# Nanobody side chains at the surface of TnpV

The target is the TnpV protein from Bacillota: MSKIDVSYTEIDGVNIPNIQISNNSEDDRPLGKYGRMAMEYLKEQNPQRYMILKMDGTLMATMHWVQEKAVEKIEHITQQMLKSDPMPNTEDIMEKTRHMNSLRSAAEEIVLNELIYKVR

The starting nanobody, numbered sequentially along its chain: QLQLVESGGGLVQPGGSLRLSCEASGFTVSSYIMYWYRQAPGKQRELVAFITGRDITYYADSVKGRFTISRDNAKNTVYLQMNSLRPEDTAIYYCVTVDYSGPIRIRYWGKGTPVTVSS

The predicted pose of the binder on its target:
């Protein structure tokens, strides 16, 4: 069992705890592309909320959740679009790959607009 | 060579309408997903709408019910009909497509057409 070590920073005569929540593997890993985009958007558009999540120690877990949800939604939307815009009837592997990449890219743009660039 | 030329922007009063056009050359618009983006001053660019070659459309929530994307294959042109315009629709509007034929994704942007919604 890891020991929790709490340190403090004094600001204006008040001790503010430098709390680090006990990490799990999700909290230690690098933040993915969509999590970083969401964090930058939150910091720019709602700095009070950003600071609340940072001070209560849940910022990185929240951004990792956003990252994982973004990946899940991109795949889901890609498959929905594939039903409406099926693979071309060809044996050209490159044409099929281009089709899938175009749908995945469109799904990504939807997820950026609907999930990433939203205030939390 | 792939080119995208937007037109139809201008100054309009709130509640008014504009139709933006994007004339493409160097490719067939029905073979690509065609996007409209916009960027207001000091803001990140945002997706407005897109249309696929099979006429599947997407609209951002901020424009649903007010904007309509369409395509005229004979003129190789994509349109954005913008109705019930609001001051927050003020932006430079860009026609965009993405080339996936090579090993890297290449985004082609038009030069943009400015839209100002103001009394």
């Amino acid at each position: 069992m890891s020991k929790i070590d709490v340190s403090y920073t004094e600001i204006d005569g008040v001790n503010i705890p430098n709390i680090q929540i006990s990490n799990n593997s999700e909290d230690d890993r690098p933040l993915g592309k969509y999590g970083r985009m969401a964090m930058e958007y939150l910091k720019e558009q709602n700095p009070q909320r950003y600071m609340i999540l940072k001070m209560d120690g849940t910022l990185m877990a929240t951004m990792h959740w956003v990252q994982e949800k973004a990946v899940e939604k991109i795949e889901h939307i890609t498959q929905q679009m594939l039903k409406s815009d099926p693979m071309p009837n060809t044996e050209d592997i490159m044409e099929k790959t281009r089709h899938m990449n175009s749908l995945r890219s469109a799904a990504e743009e939807i997820v950026l607009n609907e999930l990433i660039y939203k205030v939390r | 060579q792939l080119q995208l030329v937007e037109s139809g922007g201008g100054l309009v009063q709130p509640g008014g309408s504009l139709r933006l056009s994007c004339e493409a050359s160097g490719f067939t618009v029905s073979s690509y997903i065609m996007y409209w983006y916009r960027q207001a001053p000091g803001k990140q660019r945002e997706l407005v709408a897109f249309i696929t070659g099979r006429d599947i459309t997407y609209y951002a929530d901020s424009v649903k019910g007010r904007f309509t994307i369409s395509r005229d294959n004979a003129k190789n042109t994509v349109y954005l009909q913008m109705n019930s315009l609001r001051p927050e629709d003020t932006a430079i509007y860009y026609c965009v497509t993405v080339d996936y034929s090579g090993p890297i994704r290449i985004r082609y942007w038009g030069k943009g057409t400015p839209v100002t919604v103001s009394s």

Every structure and change in binding described here is a computational prediction, not an experimental observation.

## The CDR3 and CDR2 loops

In CDR3, the binder's Tyr100 rests against target Ser102 and Ser105 and hydrogen-bonds to the latter. What follows from changing tyrosine 100 to phenylalanine?

The replacement is predicted to be advantageous, and this design becomes the template for further changes. The hydrogen bond goes, but the ring now lies along target Arg98, Asn101, Ser102 and Ser105. Broader contact with this helix probably outweighs the lost bond.

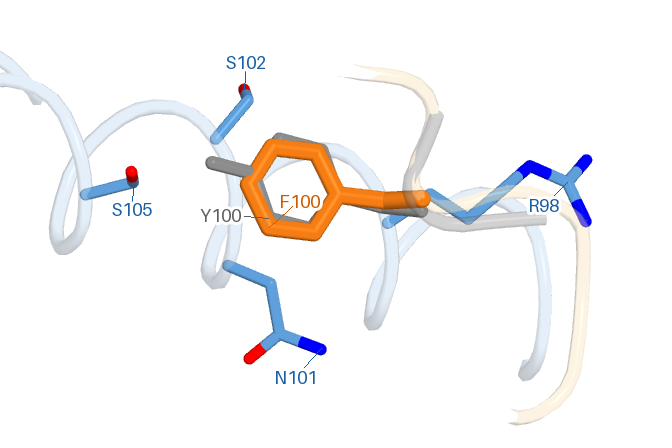
Tyrosine 100 (gray) to phenylalanine (orange), with target Arg98, Asn101, Ser102 and Ser105 in blue. Each close-up shows one of several predicted models, with close polar atoms joined by dashes; a bond that most other predictions lack is treated as absent in the text.

Arg54, in CDR2, leans on Asp85 in a target loop. How does arginine 54 to tryptophan fare?

It is predicted to be damaging, so arginine stays. Tryptophan touches target Asp85 and Pro86, and both it and binder Thr52 hydrogen-bond to Asp85. These gains may not repay the loss of a positive charge beside an acidic residue.

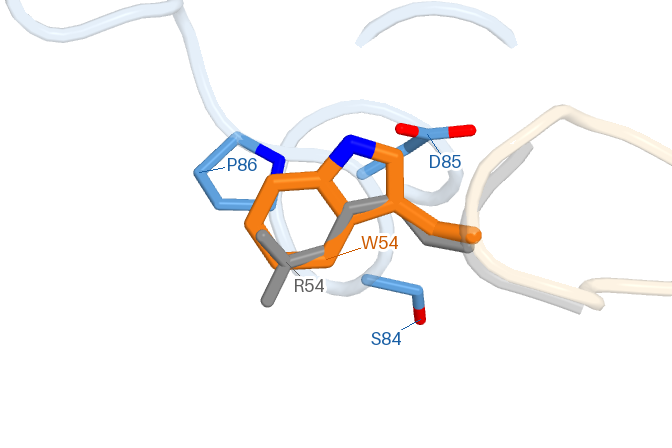
Arginine 54 to tryptophan, beside target Ser84, Asp85 and Pro86.

## CDR1 against the target helix

The binder's Tyr35 sits against Ala106 on the target helix. What happens with another ring, tyrosine 35 to histidine?

This is predicted to be severely damaging. The binder can no longer be placed on the target with confidence, leaving no new contacts to interpret. Perhaps the smaller, more polar ring cannot fill tyrosine's space.

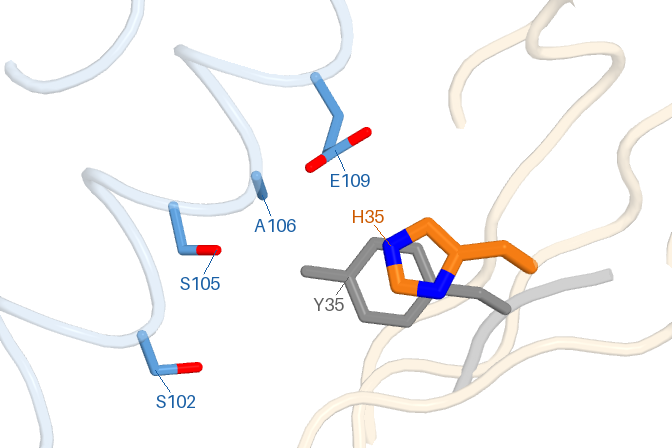
Tyrosine 35 to histidine, with target Ser102, Ser105, Ala106 and Glu109.

And tyrosine 35 to glutamate, at that same contact with target Ala106?

It too is predicted to be severely damaging, and Tyr35 remains. Glutamate lands near target Glu109, where repulsion probably compounds the loss of the ring. The binder shifts and makes some new contacts, but its Tyr37 loses a hydrogen bond to Glu109.

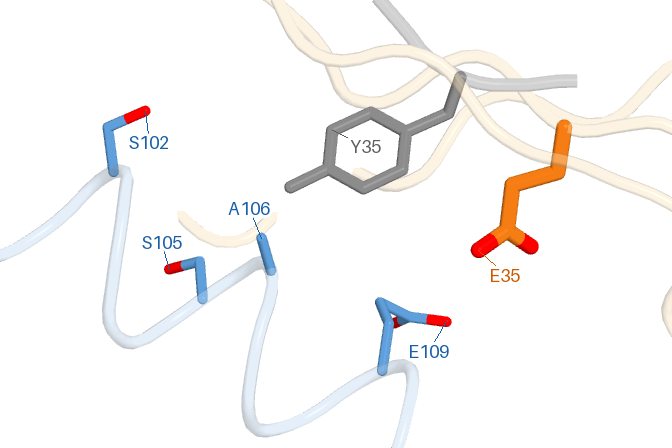
Tyrosine 35 to glutamate, with target Ser102, Ser105, Ala106 and Glu109.

## Around the target's Asp85 and Ser102

Ile56, in CDR2, touches target Ser84. What does isoleucine 56 to threonine do?

The replacement is predicted to be advantageous and joins Phe100 in the template. Threonine keeps the Ser84 contact and hydrogen-bonds to target Asp85, as binder Thr52 now does too. A similarly branched side chain bearing a hydroxyl seems to suit this polar patch.

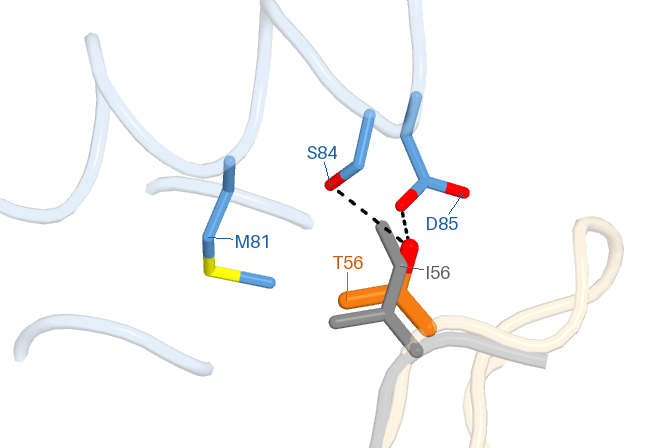
Isoleucine 56 to threonine, near target Met81, Ser84 and Asp85.

The binder's Phe100 spans target Arg98, Asn101, Ser102 and Ser105. With Thr56 in place, how does the reversal, phenylalanine 100 to tyrosine, turn out?

Going back is predicted to be damaging. Tyrosine misses Arg98 and this time makes no hydrogen bond to Ser105, while binder Arg105 sits near the like-charged target Lys33. The hydroxyl apparently hinders the ring's fit.

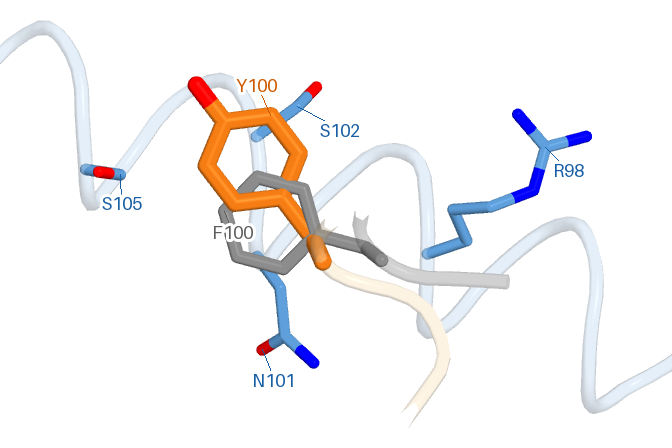
Phenylalanine 100 to tyrosine, against target Arg98, Asn101, Ser102 and Ser105.

In CDR1, Ile33 presses on target Ser102. What comes of a polar replacement, isoleucine 33 to glutamine?

It is predicted to be highly damaging. Glutamine keeps the contact and hydrogen-bonds to the Ser102 backbone, but binder Thr52 no longer nestles against target Asp85, and binder Phe100 leaves target Arg98. The longer side chain may unsettle its neighbours.

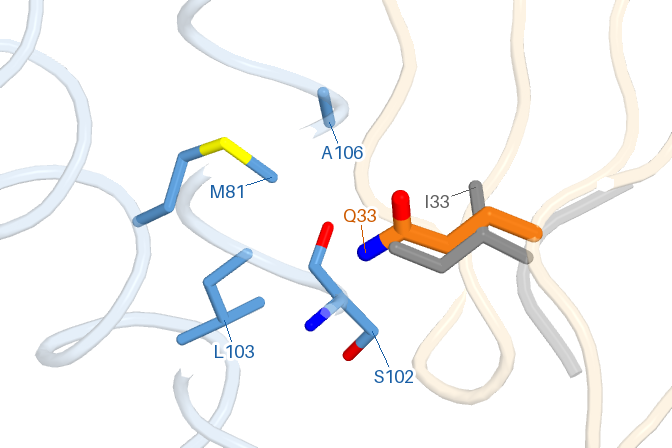
Isoleucine 33 to glutamine, with target Met81, Ser102, Leu103 and Ala106.

Suppose the binder ring stretching from target Arg98 to Ser105 gives way to something small. What does phenylalanine 100 to serine bring?

The change is predicted to be damaging. Serine touches target Asn101 and hydrogen-bonds to Ser105, and the binder's own Ser101 takes up the Arg98 contact. Even together, these seem a poor substitute for a broad nonpolar face.

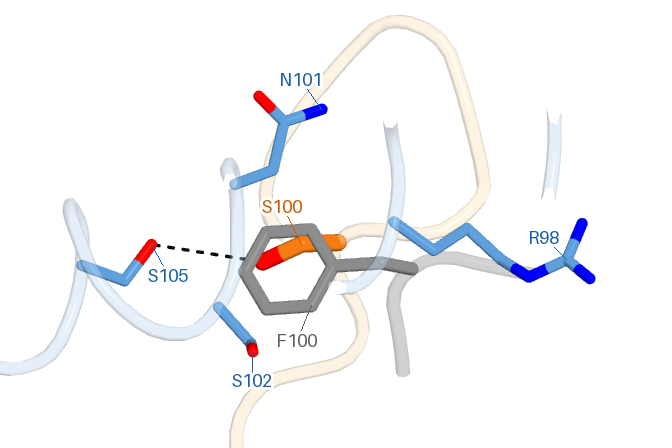
Phenylalanine 100 to serine, against target Arg98, Asn101, Ser102 and Ser105.

Thr52, in CDR2, both touches and hydrogen-bonds to target Asp85. Where does threonine 52 to histidine lead?

This replacement is predicted to be severely damaging. Histidine preserves both interactions and reaches target Met81, yet Asp85 loses its contact with binder Arg54 and its bond to binder Thr56. The ring probably crowds a group of residues that work together.

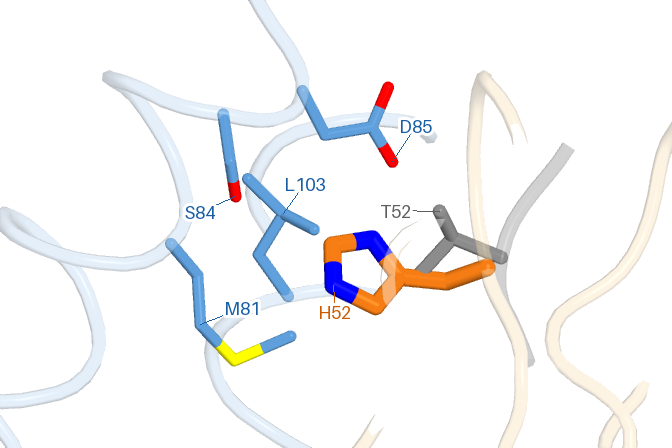
Threonine 52 to histidine, among target Met81, Ser84, Asp85 and Leu103.

In the current template, Tyr35 meets both Ala106 and Glu109 of the target. What about a purely nonpolar option, tyrosine 35 to leucine?

Leucine is predicted to be severely damaging, and no reliable bound arrangement emerges. Taken with histidine and glutamate, it suggests that the position needs tyrosine's size and shape, and possibly its hydroxyl.

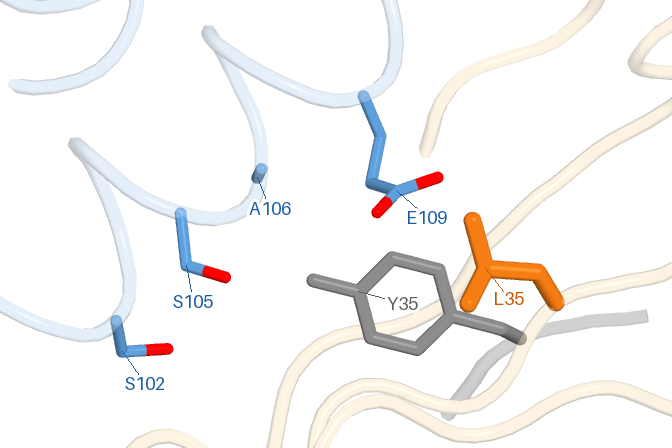
Tyrosine 35 to leucine, with target Ser102, Ser105, Ala106 and Glu109.

How does the binder's contact with target Ser102 respond to isoleucine 33 to histidine?

The effect is predicted to be highly damaging. Histidine touches target Ser102 and Leu103 and hydrogen-bonds to the Ser102 backbone, but binder Tyr35 and Thr52 lose their packing against target Ala106 and Asp85, respectively. As with glutamine, local gains appear to come at the neighbours' expense.

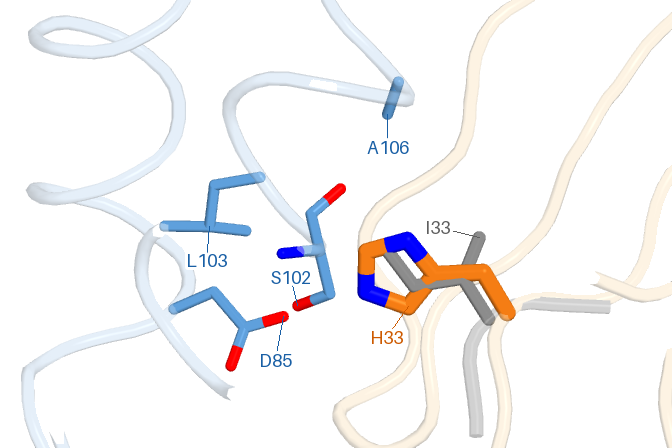
Isoleucine 33 to histidine, with target Asp85, Ser102, Leu103 and Ala106.

Binder Phe100 still covers the target helix from Arg98 to Ser105. What if it becomes an amide, phenylalanine 100 to asparagine?

That is predicted to be damaging, and the template keeps phenylalanine. Asparagine touches only target Asn101, and binder Tyr58 loses a hydrogen bond to target Asn113. All three more polar alternatives point toward a preference for a nonpolar ring.

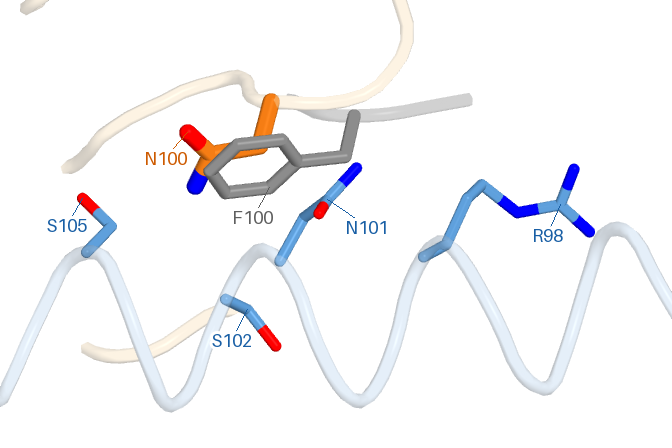
Phenylalanine 100 to asparagine, against target Arg98, Asn101, Ser102 and Ser105.

Return to binder Thr52 and its hydrogen bond with target Asp85. What results from threonine 52 to tyrosine?

Tyrosine is predicted to be severely damaging. It leaves Asp85 for target His99, Ser102 and Leu103, hydrogen-bonding to His99. Binder Arg54 and Thr56 gain backbone hydrogen bonds with Asp85 but lose their earlier packing, which suggests that the bulk forces CDR2 into a less favorable fit.

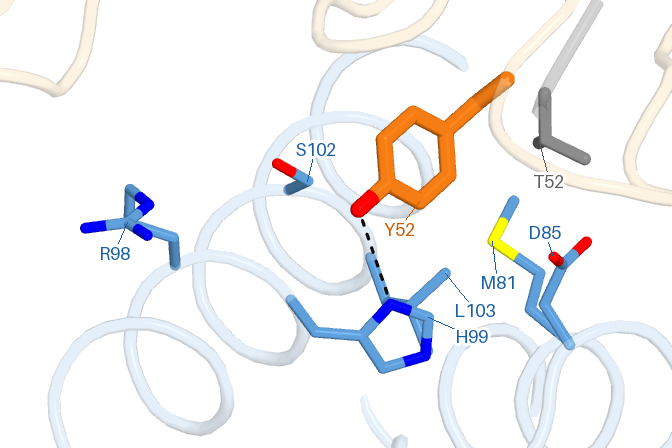
Threonine 52 to tyrosine, among target Asp85, His99, Ser102 and Leu103.

## The binder's loops, at and beside the interface

Asp55, in CDR2, has no lasting contact with the target. What is the effect of aspartate 55 to glycine?

It is predicted to be tolerated, with essentially no change, and the template retains aspartate. Glycine finds no partner either, so this side chain probably contributes little to the interface.

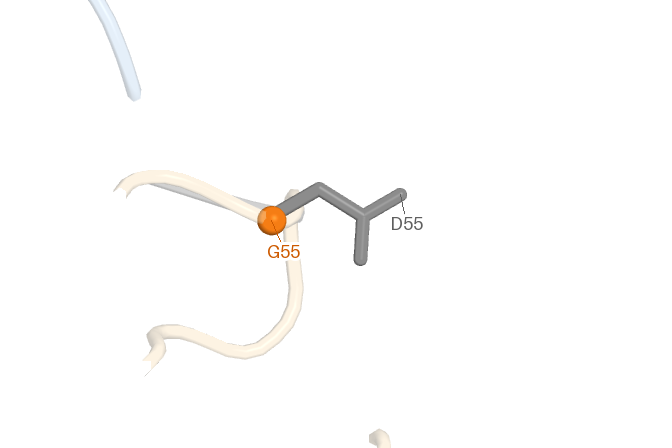
Aspartate 55 to glycine, with no target residue near enough to draw.

Binder Thr52 offers target Asp85 a hydroxyl and a close fit. How does a small amide compare, in threonine 52 to asparagine?

This design's replacement is predicted to be highly damaging, so threonine stays. Asparagine keeps the hydrogen bond without the packing. Binder Arg54 gains a salt bridge to Asp85, but binder Thr56 lets go of target Ser84 and Asp85. Threonine's compact shape seems to matter beyond its hydrogen bond.

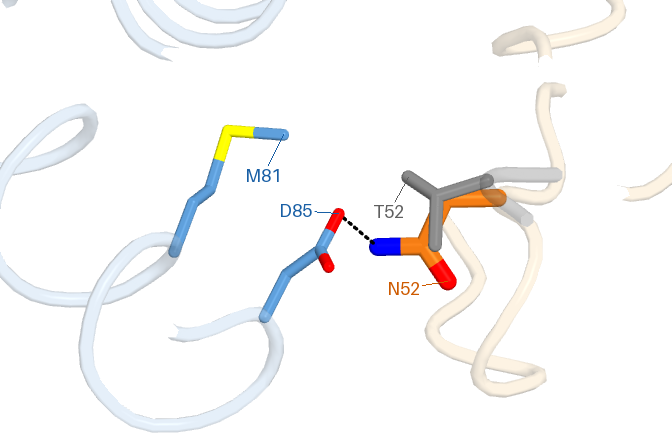
Threonine 52 to asparagine, near target Met81 and Asp85.

What happens when the binder residue resting on target Ser102 becomes its isomer, isoleucine 33 to leucine?

Even this is predicted to be severely damaging, and Ile33 remains. Leucine touches target Ser102 and Ala106, while binder Tyr35 loses Ala106 and binder Phe100 loses target Arg98. Like glutamine and histidine, leucine lacks isoleucine's branch next to the backbone, which may be what fits here.

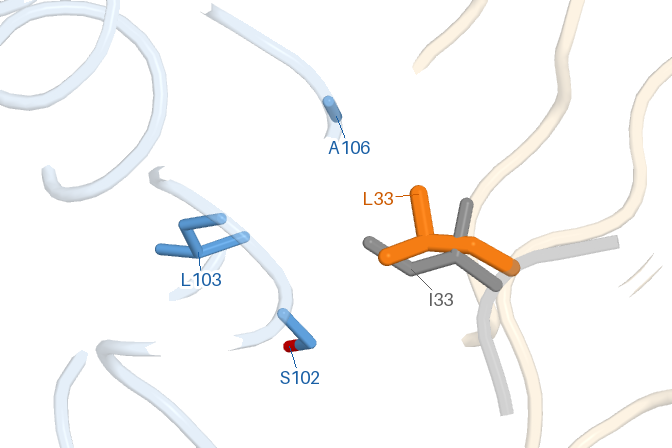
Isoleucine 33 to leucine, with target Ser102, Leu103 and Ala106.

Pro103, in CDR3, makes no persistent contact with the target. What follows from proline 103 to serine?

The replacement is predicted to be advantageous and enters the template. Serine has no regular partner either, but binder Asp99 gains a salt bridge to target Arg98. Meanwhile binder Phe100 gives up target Arg98 and Ser105, and binder Arg105 nears target Lys33. Removing proline's constraint may let the loop settle differently, with the salt bridge outweighing those costs.

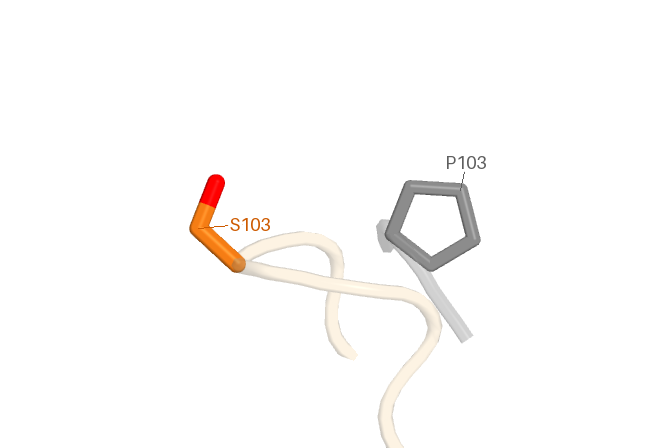
Proline 103 to serine, with the previous binder laid onto the new pose and no target residue near enough to draw.

Ser31, in CDR1, makes a backbone hydrogen bond with target Arg98. How does serine 31 to tryptophan fare?

It is predicted to be tolerated, leaving the design about level, and is not carried forward. The same bond persists and the ring adds no lasting contact, as might be expected where the interaction runs through the backbone.

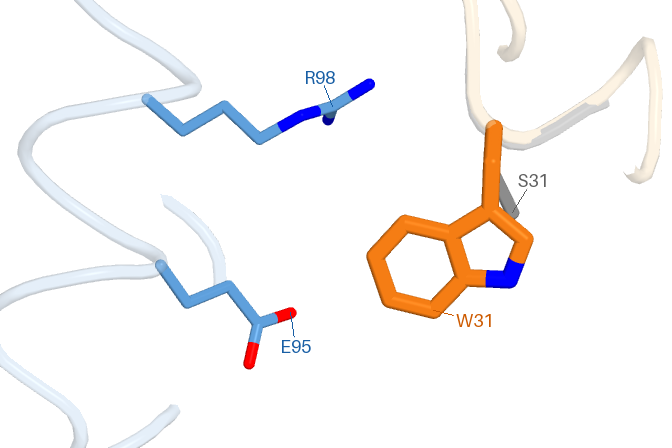
Serine 31 to tryptophan, near target Glu95 and Arg98.

## The whole interface

The best design combines tyrosine 100 to phenylalanine, isoleucine 56 to threonine and proline 103 to serine. Together they are predicted to be highly advantageous over the start, with a confidently modelled interface.

Its sequence is: QLQLVESGGGLVQPGGSLRLSCEASGFTVSSYIMYWYRQAPGKQRELVAFITGRDTTYYADSVKGRFTISRDNAKNTVYLQMNSLRPEDTAIYYCVTVDFSGSIRIRYWGKGTPVTVSS

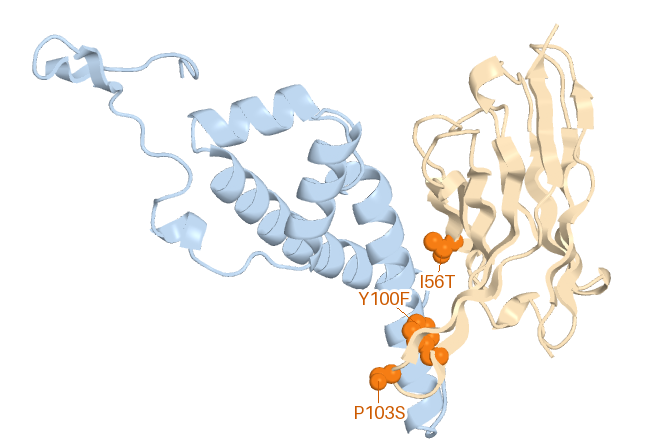
The final complex, with the target pale blue, the binder pale orange and the side chains that differ from the start as orange spheres.

What, then, does TnpV want from a binder? Along its helix, the predictions favor a branched Ile33 against target Ser102, a large aromatic Tyr35 over target Ala106 and Glu109, and a nonpolar Phe100 beside target Asn101 and Ser102. Around target Asp85, they favor the small hydroxyl-bearing Thr52 and Thr56, with a positive Arg54 alongside. Within CDR3, they prefer serine to proline at position 103, possibly because it lets Asp99 reach target Arg98.

Other modelled contacts go untested: binder Phe50 covers target Met81, Ala106 and Ile110, binder Tyr58 hydrogen-bonds to target Asn113 and Glu114, and binder Arg105 and Arg107 pair with target Glu108 and Glu109.

The predictions most strongly disfavor reshaping binder positions 33, 35 and 52, including placing an acid at 35 beside target Glu109. They also weigh against adding bulk or a hydrogen bond at 33 or 52 when neighbouring residues lose their own contacts in return.